Target, a bacterial luciferase-like domain-containing protein: MTRLVGRISDGVFINMATPATIREIAGRVRAGAEEAGRDPAKIQIIAKVRVSLHPDRAMARSRLRQVLTFYNIADHYRDMLKASGFEPEVNAIQEAFKAGGFKAASALMTDAYMDKLPVIPATSVKEIKERLQPFVEAGVDRMIVPYVPVTEPVIEDARRFVEAWGNS

Starting design, a 75-residue minibinder: MRENVDFSNLEEIREFIKELRRELKRLLFAGVGEEELKRKVLQNLVFAAHNAGADVDEDFYKLLEREVEEVFDRD

Structure prediction before any mutation:
């Protein structure tokens, strides 16, 4: 029961969840707080949404594809993905990994599957800000937006992202 | 980071893990717990191996995971 946990605490960190899943979790956590006699307004919902930025969307997707493939393989992230309705995709990727390793698993991390996942491989900062709105509307109190570097050197790519963000 | 790592050489893998640990700890400064750091080290190790052309099959993945655990548990 470590996934979707109806944990009652002052801060709930949610990773790899869609806006719909976040709305469901927030509702259950706050209802649980009320049942326990606690103030639901004191519960902070904190979500991570990973982004990448490159003028070529295929490039933006390429680094996130590796990250998402890893998340479908690693135990820590799989439970949340299954709870978000992606159990068939996770199972297929697990089977591919067993049969042909990371390369085979990555081949199943298609653009169509990536489009359903809570990541933003974007071509502009404007797009990132627009696609973050559904998460805010789902009831997230704070968002952590980790940047996934697209090009080497990684530090320079991250600086490019920060400059683009500041200028937008 | 830097020079090509020979992913057929266990000592080079171990030294790269130590380097990743140092670099990621500095980049992830405040708030990073040891388990989260360990997961990020493994993630970057797998990406580096894959991008270098190594076949990261299930057995090799488990080897990399064990080597990360060993480096973190050594202290």

The site is mostly helical and rich in aromatic residues. The binder's second helix lies across target Q66, V67, F70 and F102, the following loop meets the backbone of F102, and the third helix reaches target F70, I73 and F97. All structures and binding outcomes here are computed predictions, not measurements. Each design is compared with the parent sequence, the best one found up to that point.

## Design 1: Y61→F

Here's what Y61→F does to this binder: it lowers predicted affinity. Binder Y61, on the third helix, rests against target F70, I73 and F97. Phenylalanine lacks only the hydroxyl, yet the binder can no longer be placed reliably. The hydroxyl seems to matter, though the contacts don't show why. Y61 stays.

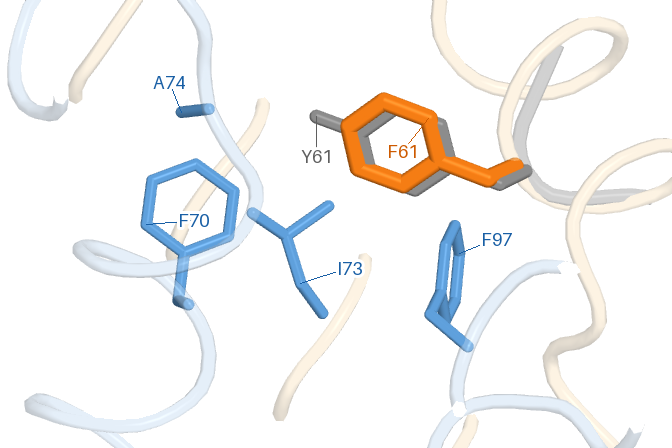
Y61→F, with the old side chain in gray, the new one in orange, and target F70, I73, A74 and F97 in blue. Each close-up shows one of several predicted models, with close polar atoms joined by dashes; the discussion ignores those that don't recur across predictions.

## Design 2: F47→I

The edit is F47→I, and the computed verdict is strongly stabilizing for binding. On the second helix, binder F47 touches target Q66, V67, F70 and F102. Isoleucine keeps only Q66 and V67, while binder Q43, a turn away, gains a hydrogen bond to target Y71. The smaller hydrophobic side chain may let the helix seat better, so touching more residues need not mean a better fit. This becomes the parent sequence.

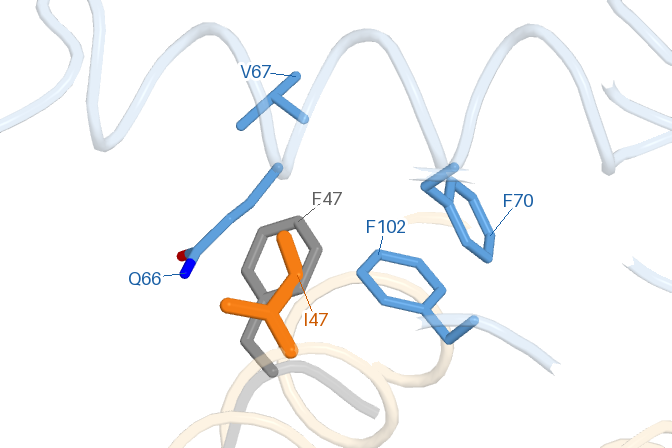
F47→I beside target Q66, V67, F70 and F102.

## Design 3: Y61→R

Carrying Y61→R, the binder is predicted to bind far worse than the parent sequence. The tyrosine ring lies against target F70, I73 and F97, whereas arginine yields no dependable pose. A flexible, charged side chain is probably a poor match for this nonpolar patch. The edit is dropped.

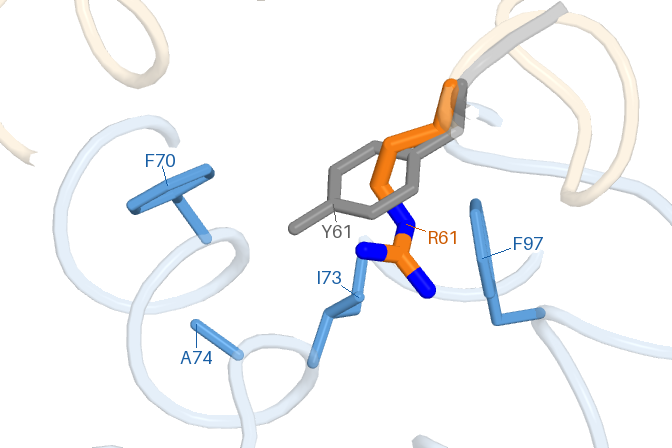
Y61→R laid onto the parent's pose, with target F70, I73, A74 and F97.

## Design 4: I47→A and V56→P

With I47→A and V56→P, the binder's modelled hold on the target is much looser. In the parent, I47 touches target Q66 and V67, and loop residue V56 leans on target F102, their backbones sharing a hydrogen bond. The variant's position is uncertain. Alanine removes packing surface, and proline restricts the backbone and lacks an amide hydrogen, so either could be responsible. Neither is kept.

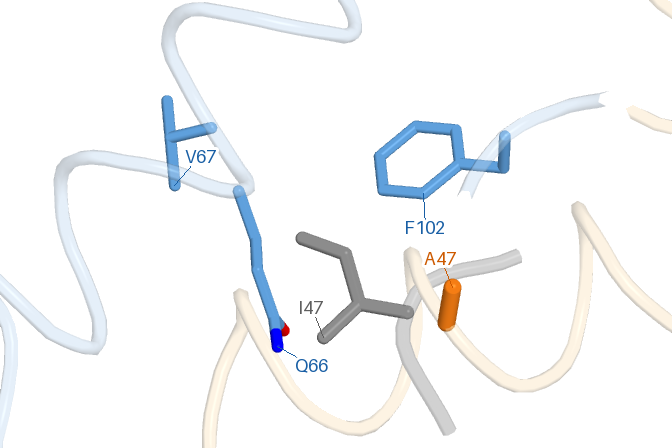
I47→A near target Q66, V67 and F102.

## Design 5: L42→F and Q43→Y

The variant with L42→F and Q43→Y shows a loss in predicted affinity. Both positions are on the second helix. Binder F42 meets target F70 as leucine does, while Y43 keeps F70 but trades the packing and hydrogen bond with target Y71 for contact with V67. Binder I47 switches from target V67 to F102. The lost hydrogen bond is a plausible cost, though the edits aren't separated. The parent sequence stands.

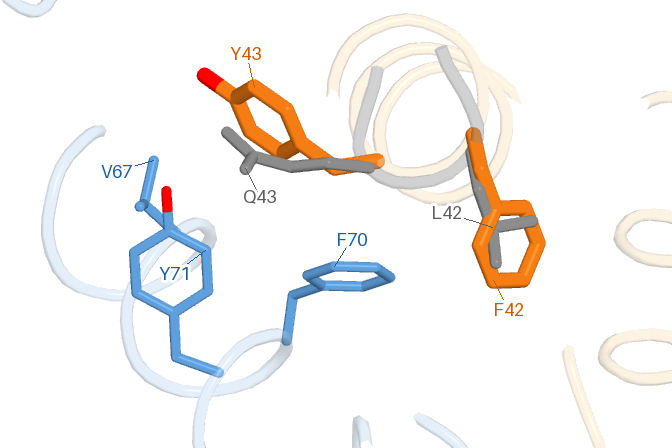
L42→F and Q43→Y with target V67, F70 and Y71.

## Design 6: N51→Q and D57→E

In this model, N51→Q and D57→E appear to leave the binder far worse at binding the target. Binder N51, on the second helix, hydrogen-bonds to target Q66, but Q51 only grazes R63 and Q66. In the loop, D57 brushes target F97 and G101, while E57 finds no lasting partner. The binder shifts, and its V56 stops packing against target F102. Each edit adds just one methylene, suggesting that reach matters at one or both positions. Both are discarded.

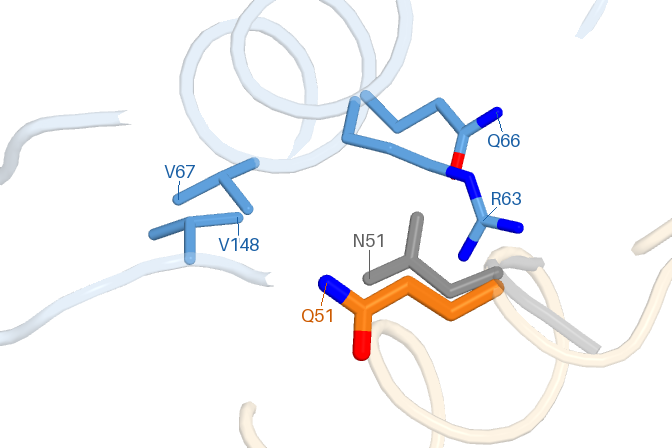
N51→Q with target R63, Q66, V67 and V148, the parent binder laid onto the new pose.

## Design 7: Q43→R and N51→E

Here's what Q43→R and N51→E do together: they sharply lower predicted affinity. The parent's Q43 and N51 hydrogen-bond to target Y71 and Q66, respectively. With both neutral amides replaced by longer, charged groups, no convincing complex emerges. Disruption of either bond could account for that. Both amides stay.

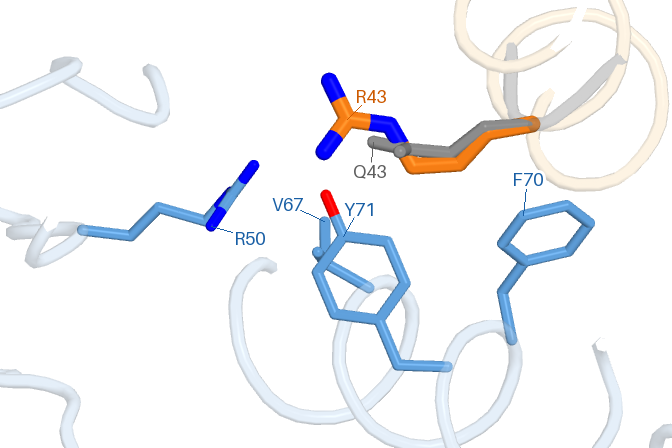
Q43→R laid onto the parent's pose, with target R50, V67, F70 and Y71.

## Design 8: Q43→H and I47→V

For Q43→H with I47→V, the computed verdict is strongly destabilizing for binding. The pose is too uncertain to read new contacts from. Histidine may not reproduce glutamine's hydrogen bond to target Y71, and valine offers one carbon fewer to target Q66 and V67. The pair is set aside.

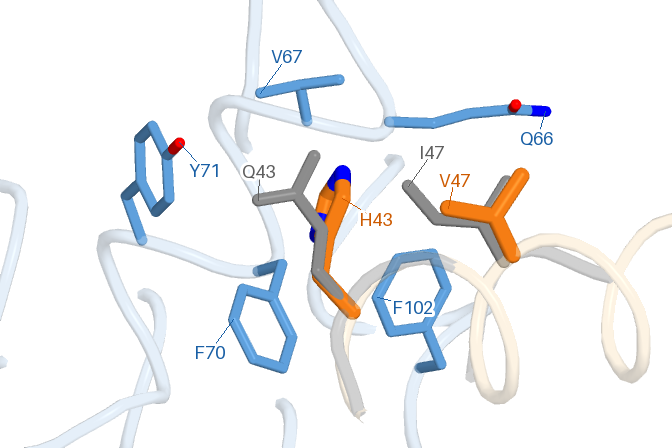
Q43→H and I47→V laid onto the parent's pose, with target Q66, V67, F70, Y71 and F102.

## Design 9: Q43→N and I47→L

Carrying Q43→N and I47→L, the binder is expected to bind far worse than the parent sequence. Both edits preserve chemical class, yet the binder finds no clear placement. The shorter amide may fall short of target Y71, or leucine's different branching may fit poorly against target Q66 and V67. Neither edit goes forward.

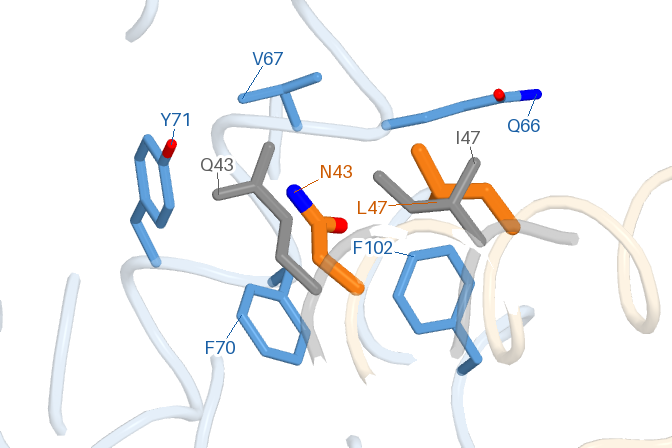
Q43→N and I47→L among target Q66, V67, F70, Y71 and F102.

## Design 10: N51→H and V56→Y

After N51→H and V56→Y, the predicted hold on the target is much looser. Rings replace the amide that bonds to target Q66 and the compact valine beside target F102, and the binding mode becomes uncertain. Added bulk could disturb either hydrogen bond, including the one between backbones. The parent sequence is unchanged.

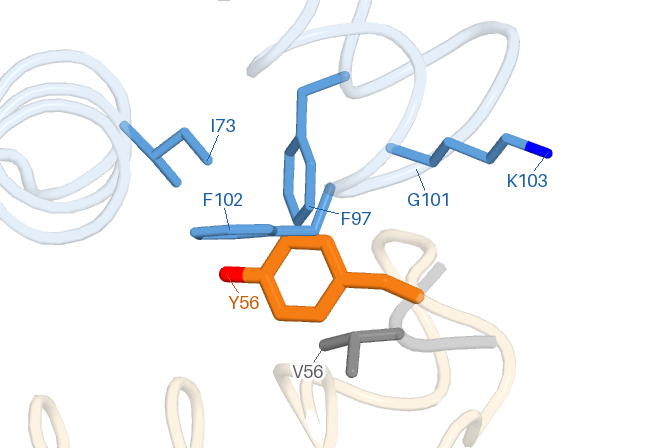
V56→Y laid onto the parent's pose, with target I73, F97, G101, F102 and K103.

## Design 11: V46→A

Variant V46→A, modelled against the target, shows a large loss in affinity. Binder V46, on the second helix, touches both target F70 and F102. Alanine holds neither, and binder Y61 also loses target I73. Valine's two extra methyl groups probably fill space by the aromatic rings and steady the neighbouring packing. V46 stays.

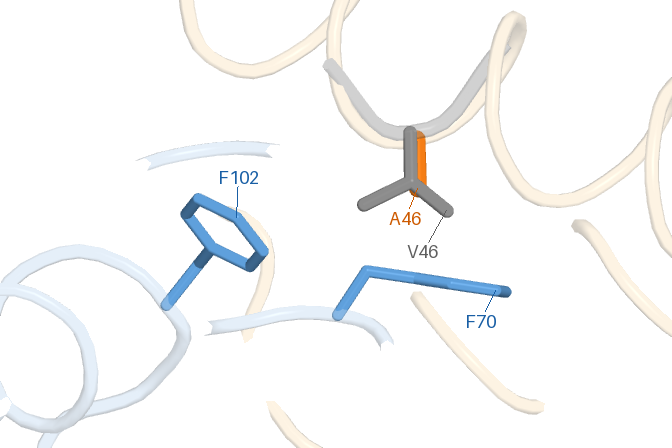
V46→A beside target F70 and F102.

## Design 12: R39→F

In this model, R39→F appears to leave the binder about as good at binding as before. Binder R39, on the second helix, touches target H76, while phenylalanine spreads across F70, Y71, A74, H76 and Y77. This aromatic patch accommodates a ring, but the contacts don't explain why broader packing brings no clear gain. The parent keeps R39.

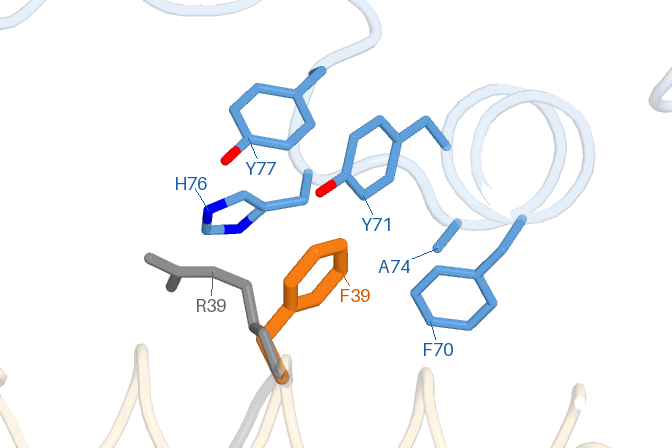
R39→F with target F70, Y71, A74, H76 and Y77.

## Design 13: I47→S

Here's what I47→S does to this binder: it greatly lowers predicted affinity. Isoleucine covers target Q66 and V67, whereas small, polar serine gives no trustworthy pose. Since phenylalanine also does worse, position 47 seems to need a hydrophobic side chain of intermediate size. I47 is retained.

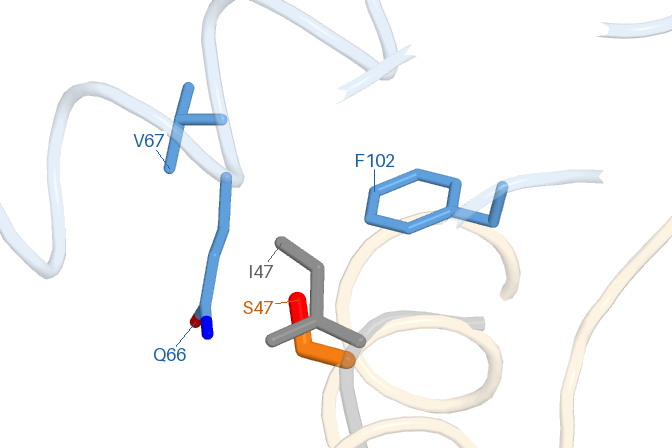
I47→S laid onto the parent's pose, with target Q66, V67 and F102.

## Design 14: Q43→F

The edit is Q43→F, and the computed verdict is strongly destabilizing for binding. Phenylalanine touches target V67 and F70 but cannot make glutamine's hydrogen bond to Y71. Binder I47 moves from target V67 to F102, and binder V56 loses its packing on F102, although binder R39 gains target Y77. As with tyrosine in design 5, the ring seems both to cost a polar contact and to displace I47. Q43 stays.

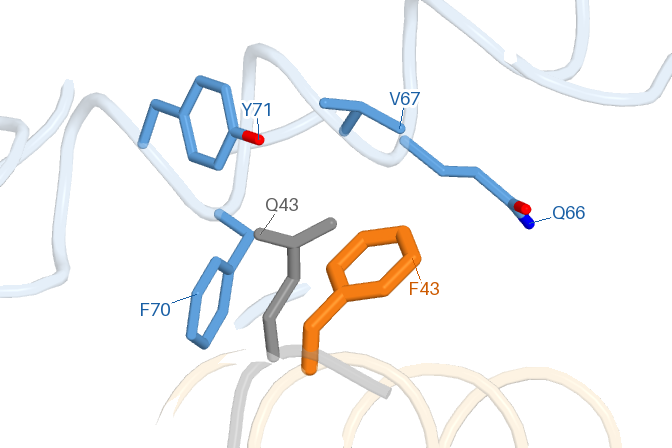
Q43→F near target Q66, V67, F70 and Y71.

## Design 15: E58→D

Carrying E58→D, the binder is predicted to bind far worse than the parent sequence. Binder E58, on the third helix, lies against target F97, and with aspartate the complex is poorly defined. The charge is the same, so glutamate's extra methylene may be what lets it reach the ring. The edit is dropped.

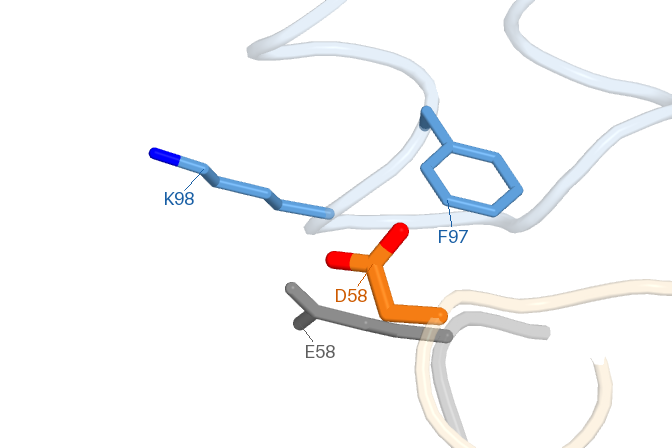
E58→D laid onto the parent's pose, with target F97 and K98.

## Design 16: H50→Y and D57→S

With H50→Y and D57→S, the binder's modelled hold on the target is tighter. On the second helix, Y50 rests on target F102 and K103 just as histidine does, and loop residue S57, like aspartate, only skims target F97 and G101. Elsewhere, binder L27 on the first helix gains target I155, and binder R39 gains target Y77. A larger ring may cover its partners better, or serine may suit the loop, but neither edit can be credited alone. Both enter the parent sequence.

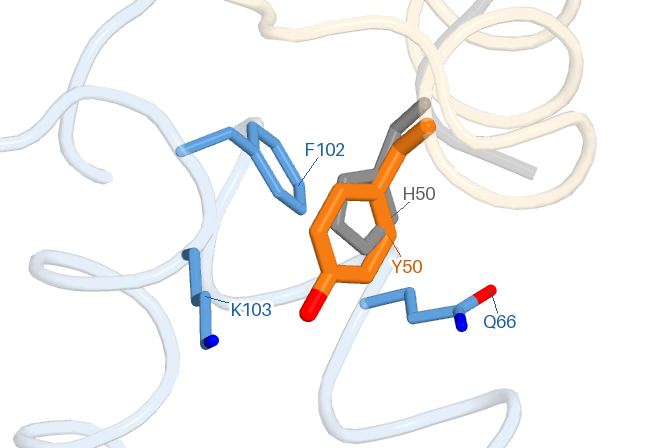
H50→Y beside target Q66, F102 and K103.

## Design 17: L42→Y

Variant L42→Y shows a large loss in predicted affinity. Binder L42 sits against target F70, whereas tyrosine makes only glancing contact, and binder L27 loses target I155. The bulkier ring with its polar tip probably fits this space poorly. L42 stays.

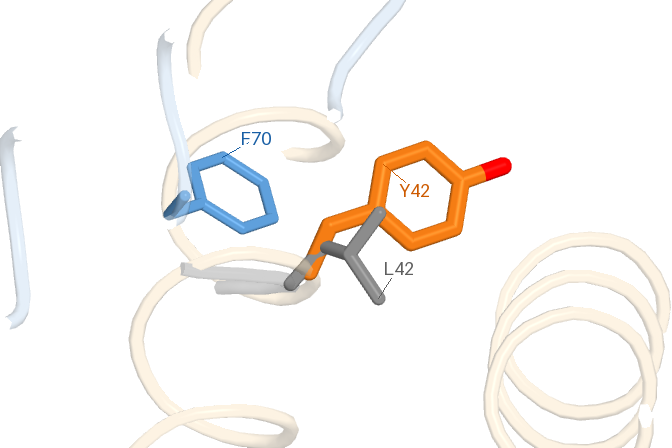
L42→Y next to target F70.

## Design 18: M1→S

In this model, M1→S appears to leave the binder no better or worse at binding the target. Neither residue at the binder's N-terminus makes lasting contact with the target, which likely explains the indifference. The edit is not carried forward.

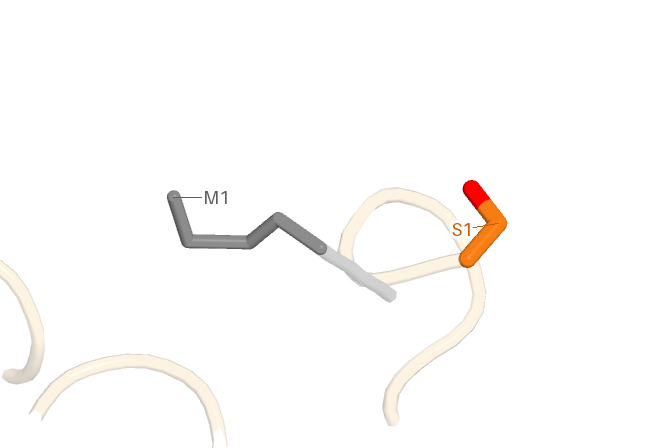
M1→S, with the parent binder laid onto the new pose and no target residue close enough to draw.

## The final sequence and what the target wants

The best overall is design 16, which carries F47→I, H50→Y and D57→S and is predicted to bind far better than the start, with a confidently modelled interface.

Final sequence: MRENVDFSNLEEIREFIKELRRELKRLLFAGVGEEELKRKVLQNLVIAAYNAGADVSEDFYKLLEREVEEVFDRD

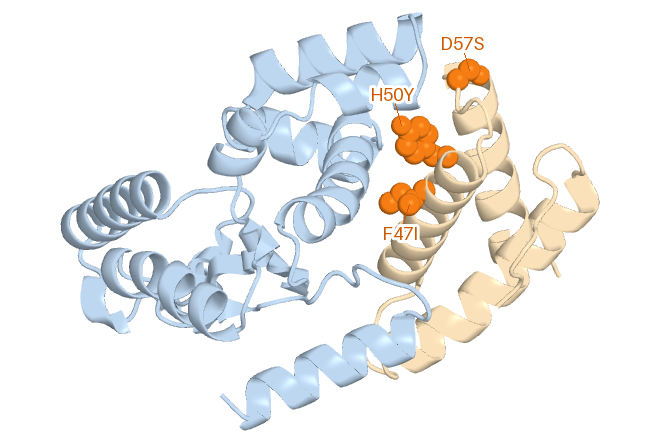
The final complex, with the target in pale blue, the binder in pale orange and the side chains changed from the start as orange spheres.

The predictions favor a second helix with closely fitted aliphatic side chains: L42 against target F70, V46 against target F70 and F102, and I47 against target Q66 and V67. They also favor Y50 over target F102 and K103, tested only together with S57. Beyond that helix, binder V56 pairs its backbone with target F102, E58 reaches target F97, and Y61 covers target F70, I73 and F97, where neither phenylalanine nor arginine does as well.

Neutral amides are preferred among the residues tried at binder positions 43 and 51. N51 hydrogen-bonds to target Q66, though it, like V56, is only ever edited alongside another position. Q43 lies against target F70. Its bond to Y71 appears in design 2 but is not among the final model's contacts, so that bond may not be the whole reason glutamine is favored.

The predictions argue against phenylalanine at binder position 43 or 47, tyrosine at 42, and smaller side chains at 46, 47 or 58. Positions 1 and 39 tolerate the edits tried without gaining from them. On this aromatic surface, a side chain of well-matched size and shape is favored over one that simply touches more of the target.